Changes to a minibinder against an XRE-family transcriptional regulator

The target is a transcriptional regulator from Bacillota that contains an XRE-family helix-turn-helix domain.

Target sequence: MTFSEKLKLIRKANNLTQADFANYIGISRGNLANIELGNVQPTQVFINCVSLMFNIDKNWLLDDNNNDLSALNGSTNMLSLIMEKYEQLDDKYKKFVETQINQLLEMQGDHREE

Starting binder, 71 residues: MTEKARRFRAELRALNARLRRYNRRGDRLLAAEEAGDPKAEAKYLRLLLKYMATNRKINRVEDRLEEEEAQ

Folding the sequences together gives this model.
Amino acid sequence: MTFSEKLKLIRKANNLTQADFANYIGISRGNLANIELGNVQPTQVFINCVSLMFNIDKNWLLDDNNNDLSALNGSTNMLSLIMEKYEQLDDKYKKFVETQINQLLEMQGDHREE
Amino acid sequence: MTEKARRFRAELRALNARLRRYNRRGDRLLAAEEAGDPKAEAKYLRLLLKYMATNRKINRVEDRLEEEEAQ
Repeated sequence: MTFSEKLKLIRKANNLTQADFANYIGISRGNLANIELGNVQPTQVFINCVSLMFNIDKNWLLDDNNNDLSALNGSTNMLSLIMEKYEQLDDKYKKFVETQINQLLEMQGDHREE
Repeated sequence: MTEKARRFRAELRALNARLRRYNRRGDRLLAAEEAGDPKAEAKYLRLLLKYMATNRKINRVEDRLEEEEAQ
């Protein structure tokens, strides 16, 4: 499987539309569509974003001869990945992340008007 | 084209130029990590966060542009 085919499998395994997947991983919707079709080569930054956000081995993503789908099992472990990355941050960056999460939760839950 | 739509298109051009700069910086940081720079990995992680945030902003600006042009 090519990277484009693996990317589509990752999106479908997470039950995401192209629009939702693009917002989740932080890529433009148009660029995602072109990458999934094989019309545009992904940049290294894009590949590393997918690897990070879904906890998928970059070497698996880039090896067209490795089609072991057990690589996708890690995508259900996103909380563990987030915690692992969080623990690697210096304390000032840990505090920044905590503040942003709390602020987003307040905006989502308590300040929505009808 | 309205003034709001022209402003959104200009913002999209600037944001996409920023993504291209991030890609070039990313390639340089990966090379620096391979060459043994001990700070390159942390810089690369911070770059990935900026790249993702910039793309999410692009998606929001594109939504606003579609709304403006549909009116």

All structures and outcomes here are computed from models of the binding interface, not measured.

(1) Should M52→Y and N55→Y be made in the starting binder, recognition of the target is predicted to deteriorate. On binder helix 2, M52 lies against target I25, G26, C49 and M53, while N55 hydrogen-bonds to the target backbone at G26 and S28. The variant has no reliable binding pose, perhaps because two rings crowd this close approach.

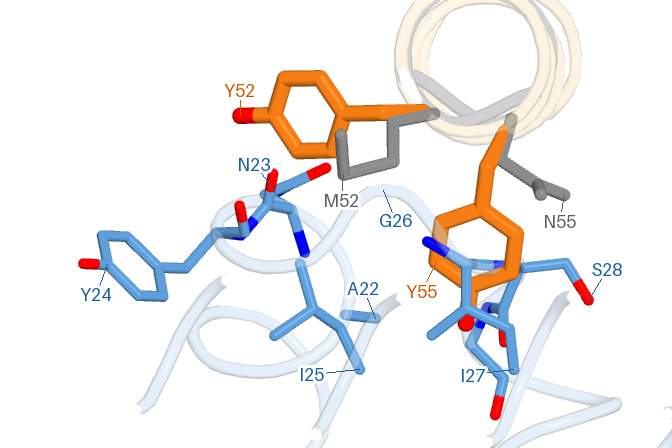
M52→Y and N55→Y overlaid on the earlier pose, with old side chains gray, new ones orange and target residues A22 to R29 blue. These views use one predicted model apiece and draw its polar contacts as dashes; the text goes by what most predictions agree on, which may be fewer bonds.

(2) N23→K, L30→M, L48→S and E66→F: a worse binder, by prediction. Originally, binder N23 hydrogen-bonds to target T43, L30 rests on target Q44, L48 covers target V45 and C49, and E66 has no steady partner. The variant cannot be placed with confidence. Serine may sacrifice nonpolar packing, but no change is isolated.

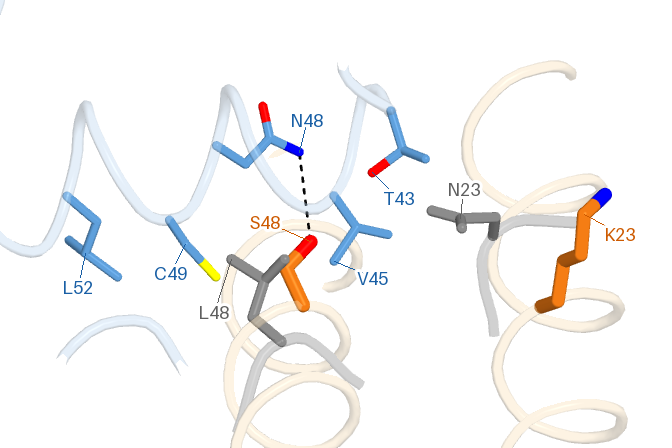
L48→S and N23→K beside target T43, V45, N48 and C49.

(3) In a word, the prediction for E34→A, L45→M, K57→R and D63→E is worse. Of the original residues, only D63 makes a substantial contact, a salt bridge with target R29, although L45 grazes target L52 and L89. A longer acid might disturb that bridge, but the new pose is too uncertain to tell.

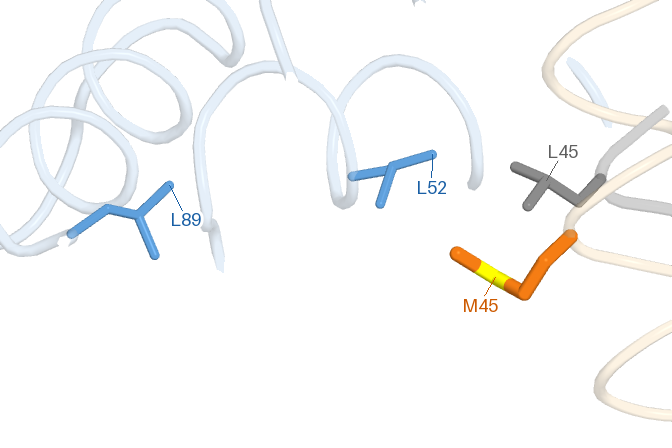
L45→M with target L52 and L89.

(4) With L48→E alone, recognition is expected to deteriorate. The leucine covers target V45 and C49, and no dependable pose emerges with glutamate, probably because burying a charge against these nonpolar side chains is costly. The starting binder remains the current lead.

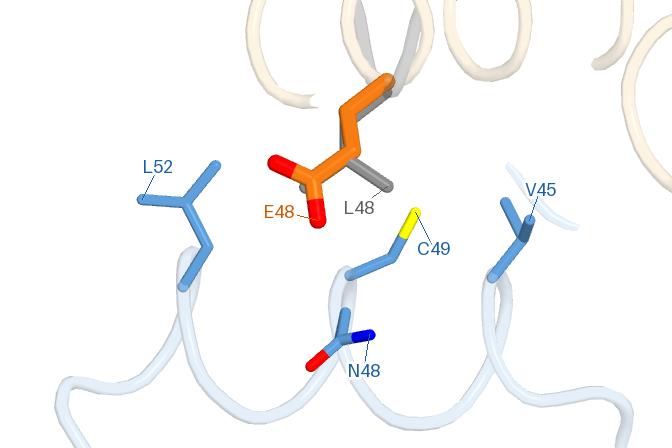
L48→E on the earlier pose, near target V45, N48, C49 and L52.

(5) N16→E, N23→V, K57→R and E62→M: a better binder in the model. Binder V23 still touches target T43 but gives up the hydrogen bond and the contact with target V45. M62 merely brushes target R29, where E62 forms a salt bridge, and binder positions 16 and 57 have no steady partners. These contacts do not explain the gain. All four changes enter the current lead.

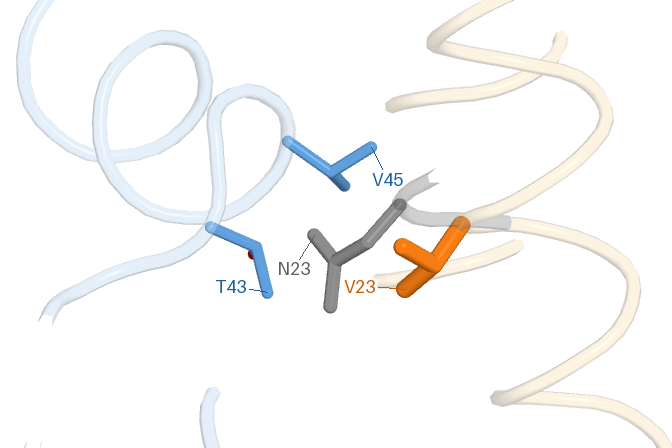
N23→V with target T43 and V45.

(6) For M52→Y alone, the computed verdict is worse. Methionine's flexible chain fits among target I25, G26, C49 and M53, whereas tyrosine leaves the pose unresolved. This patch seems poorly suited to a rigid ring with a polar tip.

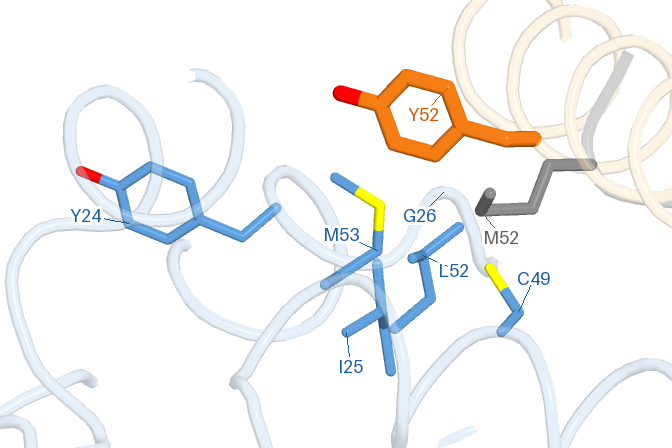
M52→Y among target I25, G26, C49 and M53.

(7) Should N55→G be made, predicted recognition improves. The asparagine lies against target G26 and I27 and hydrogen-bonds to the backbone of the former, while glycine only skims target G26 to S28. Removing the side chain may let helix 2 settle against this target loop, outweighing the lost bond and glycine's usual cost to a helix. The current lead takes G55.

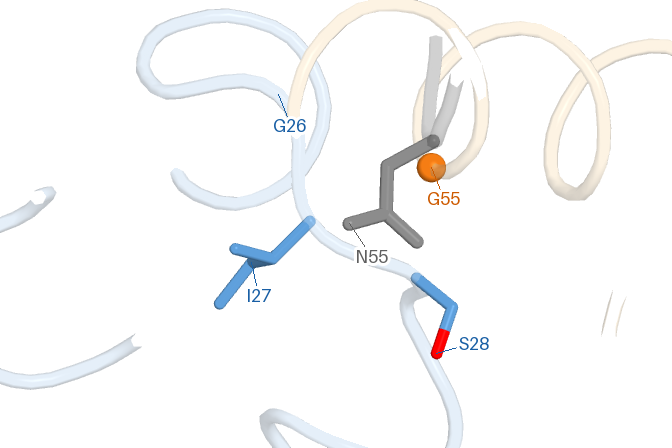
N55→G beside target G26, I27 and S28.

(8) Y44→W: a far worse predicted binder. The tyrosine, on helix 2, contacts target V45 and N48 and hydrogen-bonds to the latter. Tryptophan yields no trustworthy pose, plausibly because it both lacks the hydroxyl and needs more room.

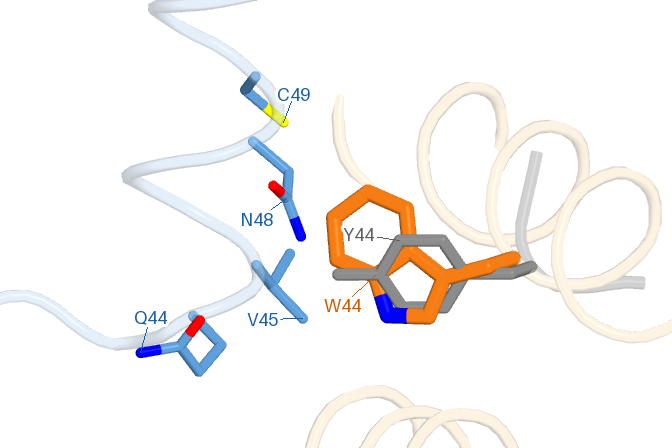
Y44→W on the earlier pose, near target Q44, V45 and N48.

(9) In short, N59→Q is modelled as much worse. Binder N59 hydrogen-bonds to target N23 and to the target backbone at I27 and R29, while resting on S28 between them. Glutamine keeps the amide, yet the variant finds no reliable placement. One extra methylene probably puts that amide out of register with the loop.

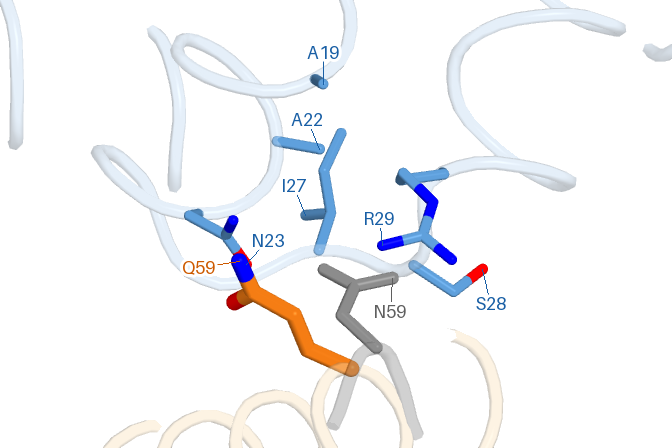
N59→Q on the earlier pose, near target N23, I27, S28 and R29.

(10) If F8→L, V23→H, R57→K and M62→E are made, recognition is predicted to deteriorate sharply. Binder H23 reaches target V45 as well as T43, and E62 only grazes target S28 and R29 without recovering its earlier salt bridge. Binder positions 8 and 57 make no steady contact before or after. These modest shifts do not account for so large a loss.

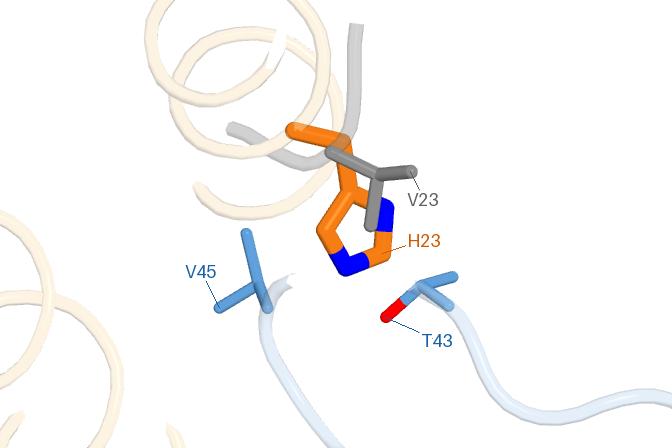
V23→H with target T43 and V45.

(11) V23→H, G55→N, M62→E and D63→E: a much poorer binder, as computed. In the current lead, V23 touches target T43, G55 skims the target loop, M62 brushes target R29 and D63 pairs with that arginine. The variant's pose is uncertain. Restoring N55 undoes a favorable change, although the other three may also contribute.

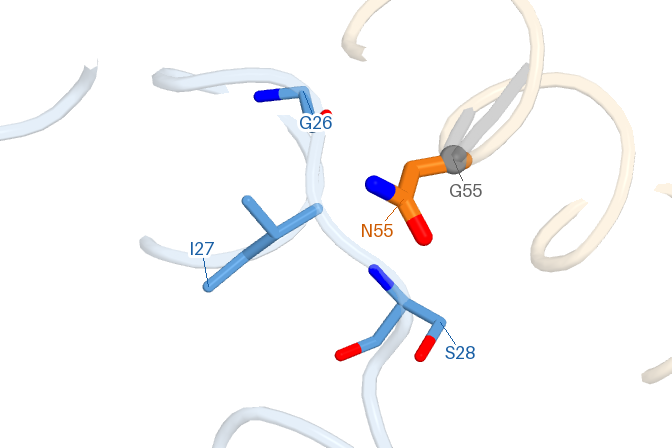
G55→N on the earlier pose, beside target G26, I27 and S28.

(12) Summed up, L30→F and G55→D are predicted to be far worse. Beforehand, L30 rests on target Q44 and G55 lies close to target G26 to S28; afterwards, no pose is dependable. Aspartate may force bulk and charge against the loop, but its effect cannot be separated from that of the larger ring at binder position 30.

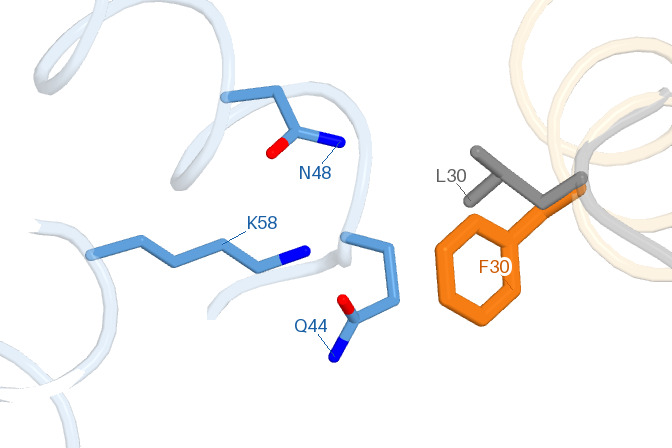
L30→F on the earlier pose, near target Q44, N48 and K58.

(13) Should the binder receive G26→E, R56→H, N59→A and E66→Q, recognition is expected to deteriorate greatly. Binder G26 grazes target V45, R56 hydrogen-bonds to the target backbone at N23 and Y24, N59 bonds to the target loop, and E66 now forms a salt bridge with target R29. The variant cannot be positioned reliably, likely because several polar links are lost together.

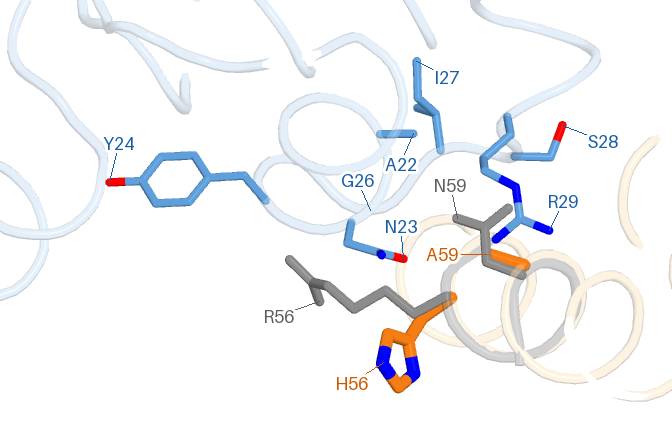
R56→H and N59→A on the earlier pose, near target N23, Y24 and G26 to R29.

(14) I58→T: a better predicted binder. Isoleucine lightly touches target S28, and threonine makes no steady contact. A smaller, more polar side chain may sit more easily beside the loop, although the contacts offer no clear cause. T58 joins the current lead.

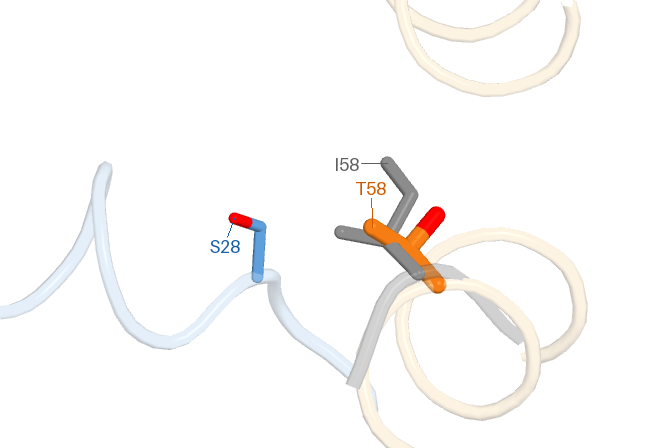
I58→T with target S28.

(15) Taken together, V23→N, L45→M, L47→V and L48→M are, in a word, better by prediction. Binder N23 regains its hydrogen bond to target T43, and M45 just reaches target L52. Binder positions 47 and 48 both lose touch with target V45, while M48 stays against target N48 and C49. The restored bond may help, but no single change can be credited. All four pass into the current lead.

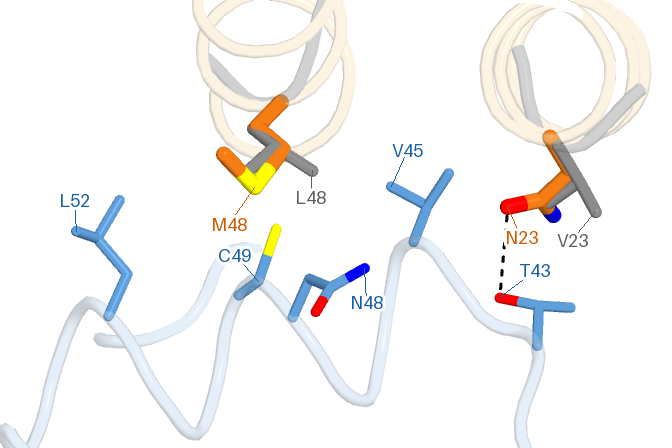
L48→M and V23→N near target T43, V45, N48 and C49, with the old binder overlaid on the new pose.

(16) With E33→I, K39→T, Y44→H and M48→L, modelled recognition deteriorates steeply. Binder E33 and K39 lack steady partners, whereas Y44 engages target V45 and N48, and M48 meets target N48 and C49. No convincing pose remains. The shorter histidine may fail to reproduce tyrosine's packing and hydrogen bond, though it is not tested alone.

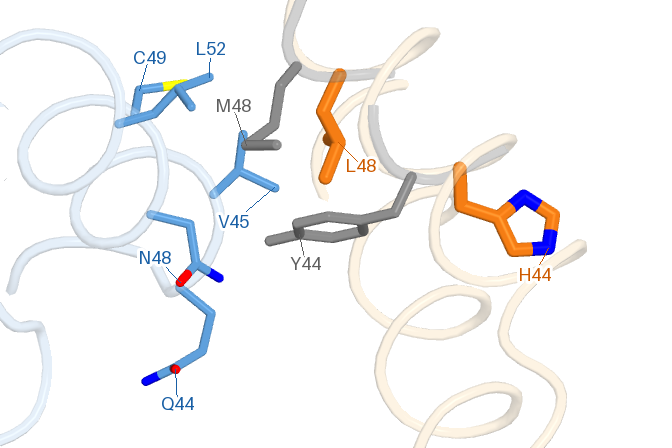
M48→L and Y44→H on the earlier pose, near target V45, N48 and C49.

(17) Y44→F: a weaker binder, by prediction. Phenylalanine keeps the ring against target V45 and N48 but loses the hydrogen bond to N48. Since only the hydroxyl is removed, that bond appears to add something that packing alone does not supply.

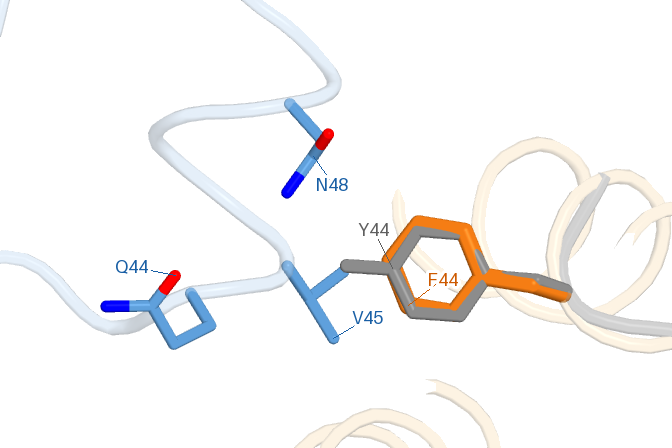
Y44→F near target Q44, V45 and N48, with the old binder overlaid on the new pose.

(18) For L19→V and E34→A, the one-word prediction is better. Neither helix 1 position holds a steady target contact before or after. Elsewhere, binder Y51 gains contact with target F46, and binder T58 with target S28, which suggests an indirect adjustment in how the helices sit. The current lead keeps both changes.

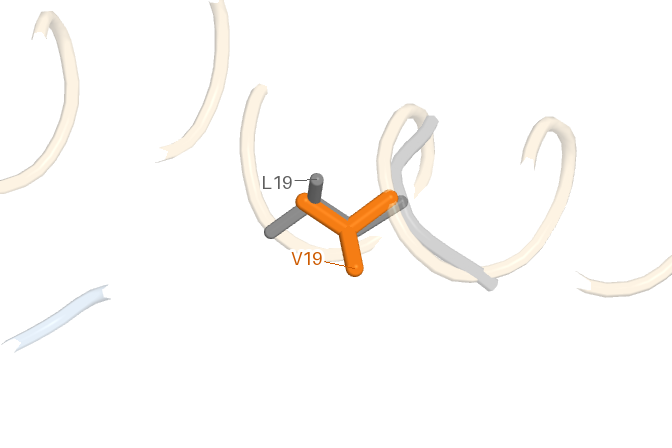
L19→V, with no target residue close enough to be drawn.

(19) Should E41→K, M48→L, L49→F and T58→I be made, recognition is predicted to decline. Binder L48 adds target V45 to the contacts with N48 and C49, I58 meets target S28 as threonine does, and binder positions 41 and 49 remain without steady partners. The contacts leave the loss unexplained, and the current lead stands.

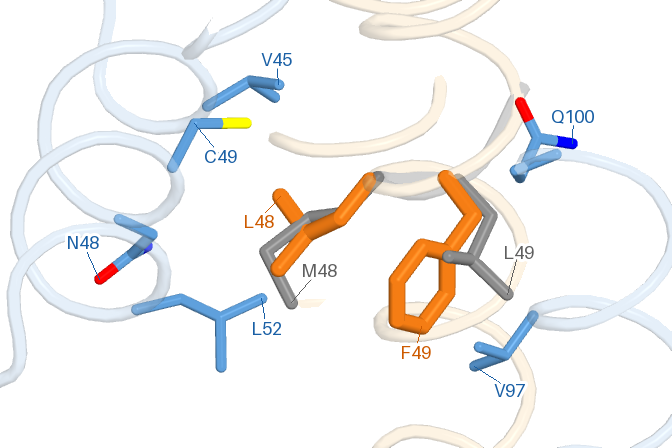
M48→L and L49→F near target V45, N48, C49, L52, V97 and Q100, with the old binder overlaid on the new pose.

The best design overall is variant 18: MTEKARRFRAELRALEARVRRYNRRGDRLLAAEAAGDPKAEAKYMRVMLKYMATGRRTNRVMDRLEEEEAQ

It carries N16→E, L19→V, E34→A, L45→M, L47→V, L48→M, N55→G, K57→R, I58→T and E62→M. Its interface is modelled with confidence, and it is predicted to be a far better binder than the starting design.

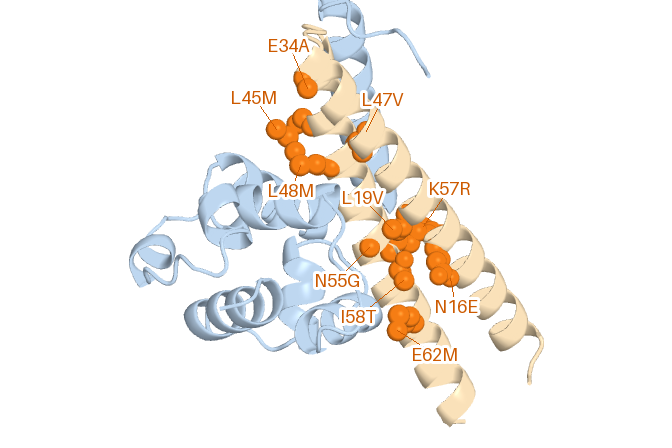
The whole final complex, with the target pale blue, the binder pale orange and side chains that differ from the start as orange spheres.

Against this target, the predictions favor a binder whose second helix combines nonpolar packing with well-placed polar groups. The target surface around V45, F46, N48, C49 and M53 is covered by binder Y44, M48, Y51 and M52. Position 44 does best with tyrosine, which supplies both a ring and a hydroxyl for target N48. Position 48 suits an uncharged, nonpolar chain such as methionine or leucine, and position 52 prefers flexible methionine to tyrosine. From helix 1, binder L30 meets target Q44 and binder N23 bonds to target T43, although valine at 23 also appears in an improved variant.

Along target residues 23 to 29, the predictions favor glycine at binder position 55 and the short amide of asparagine at 59, with threonine preferred to isoleucine at 58. The best design also keeps binder R56 for hydrogen bonds to the target backbone, and surrounds target R29 with binder M62 and the acids D63 and E66, although none of these is varied alone.

The single changes to avoid, by prediction, are tryptophan or phenylalanine at binder position 44, glutamate at 48, tyrosine at 52 and glutamine at 59. Histidine at 23 or 44 and tyrosine or aspartate at 55 are also suspect, but appear only alongside other changes.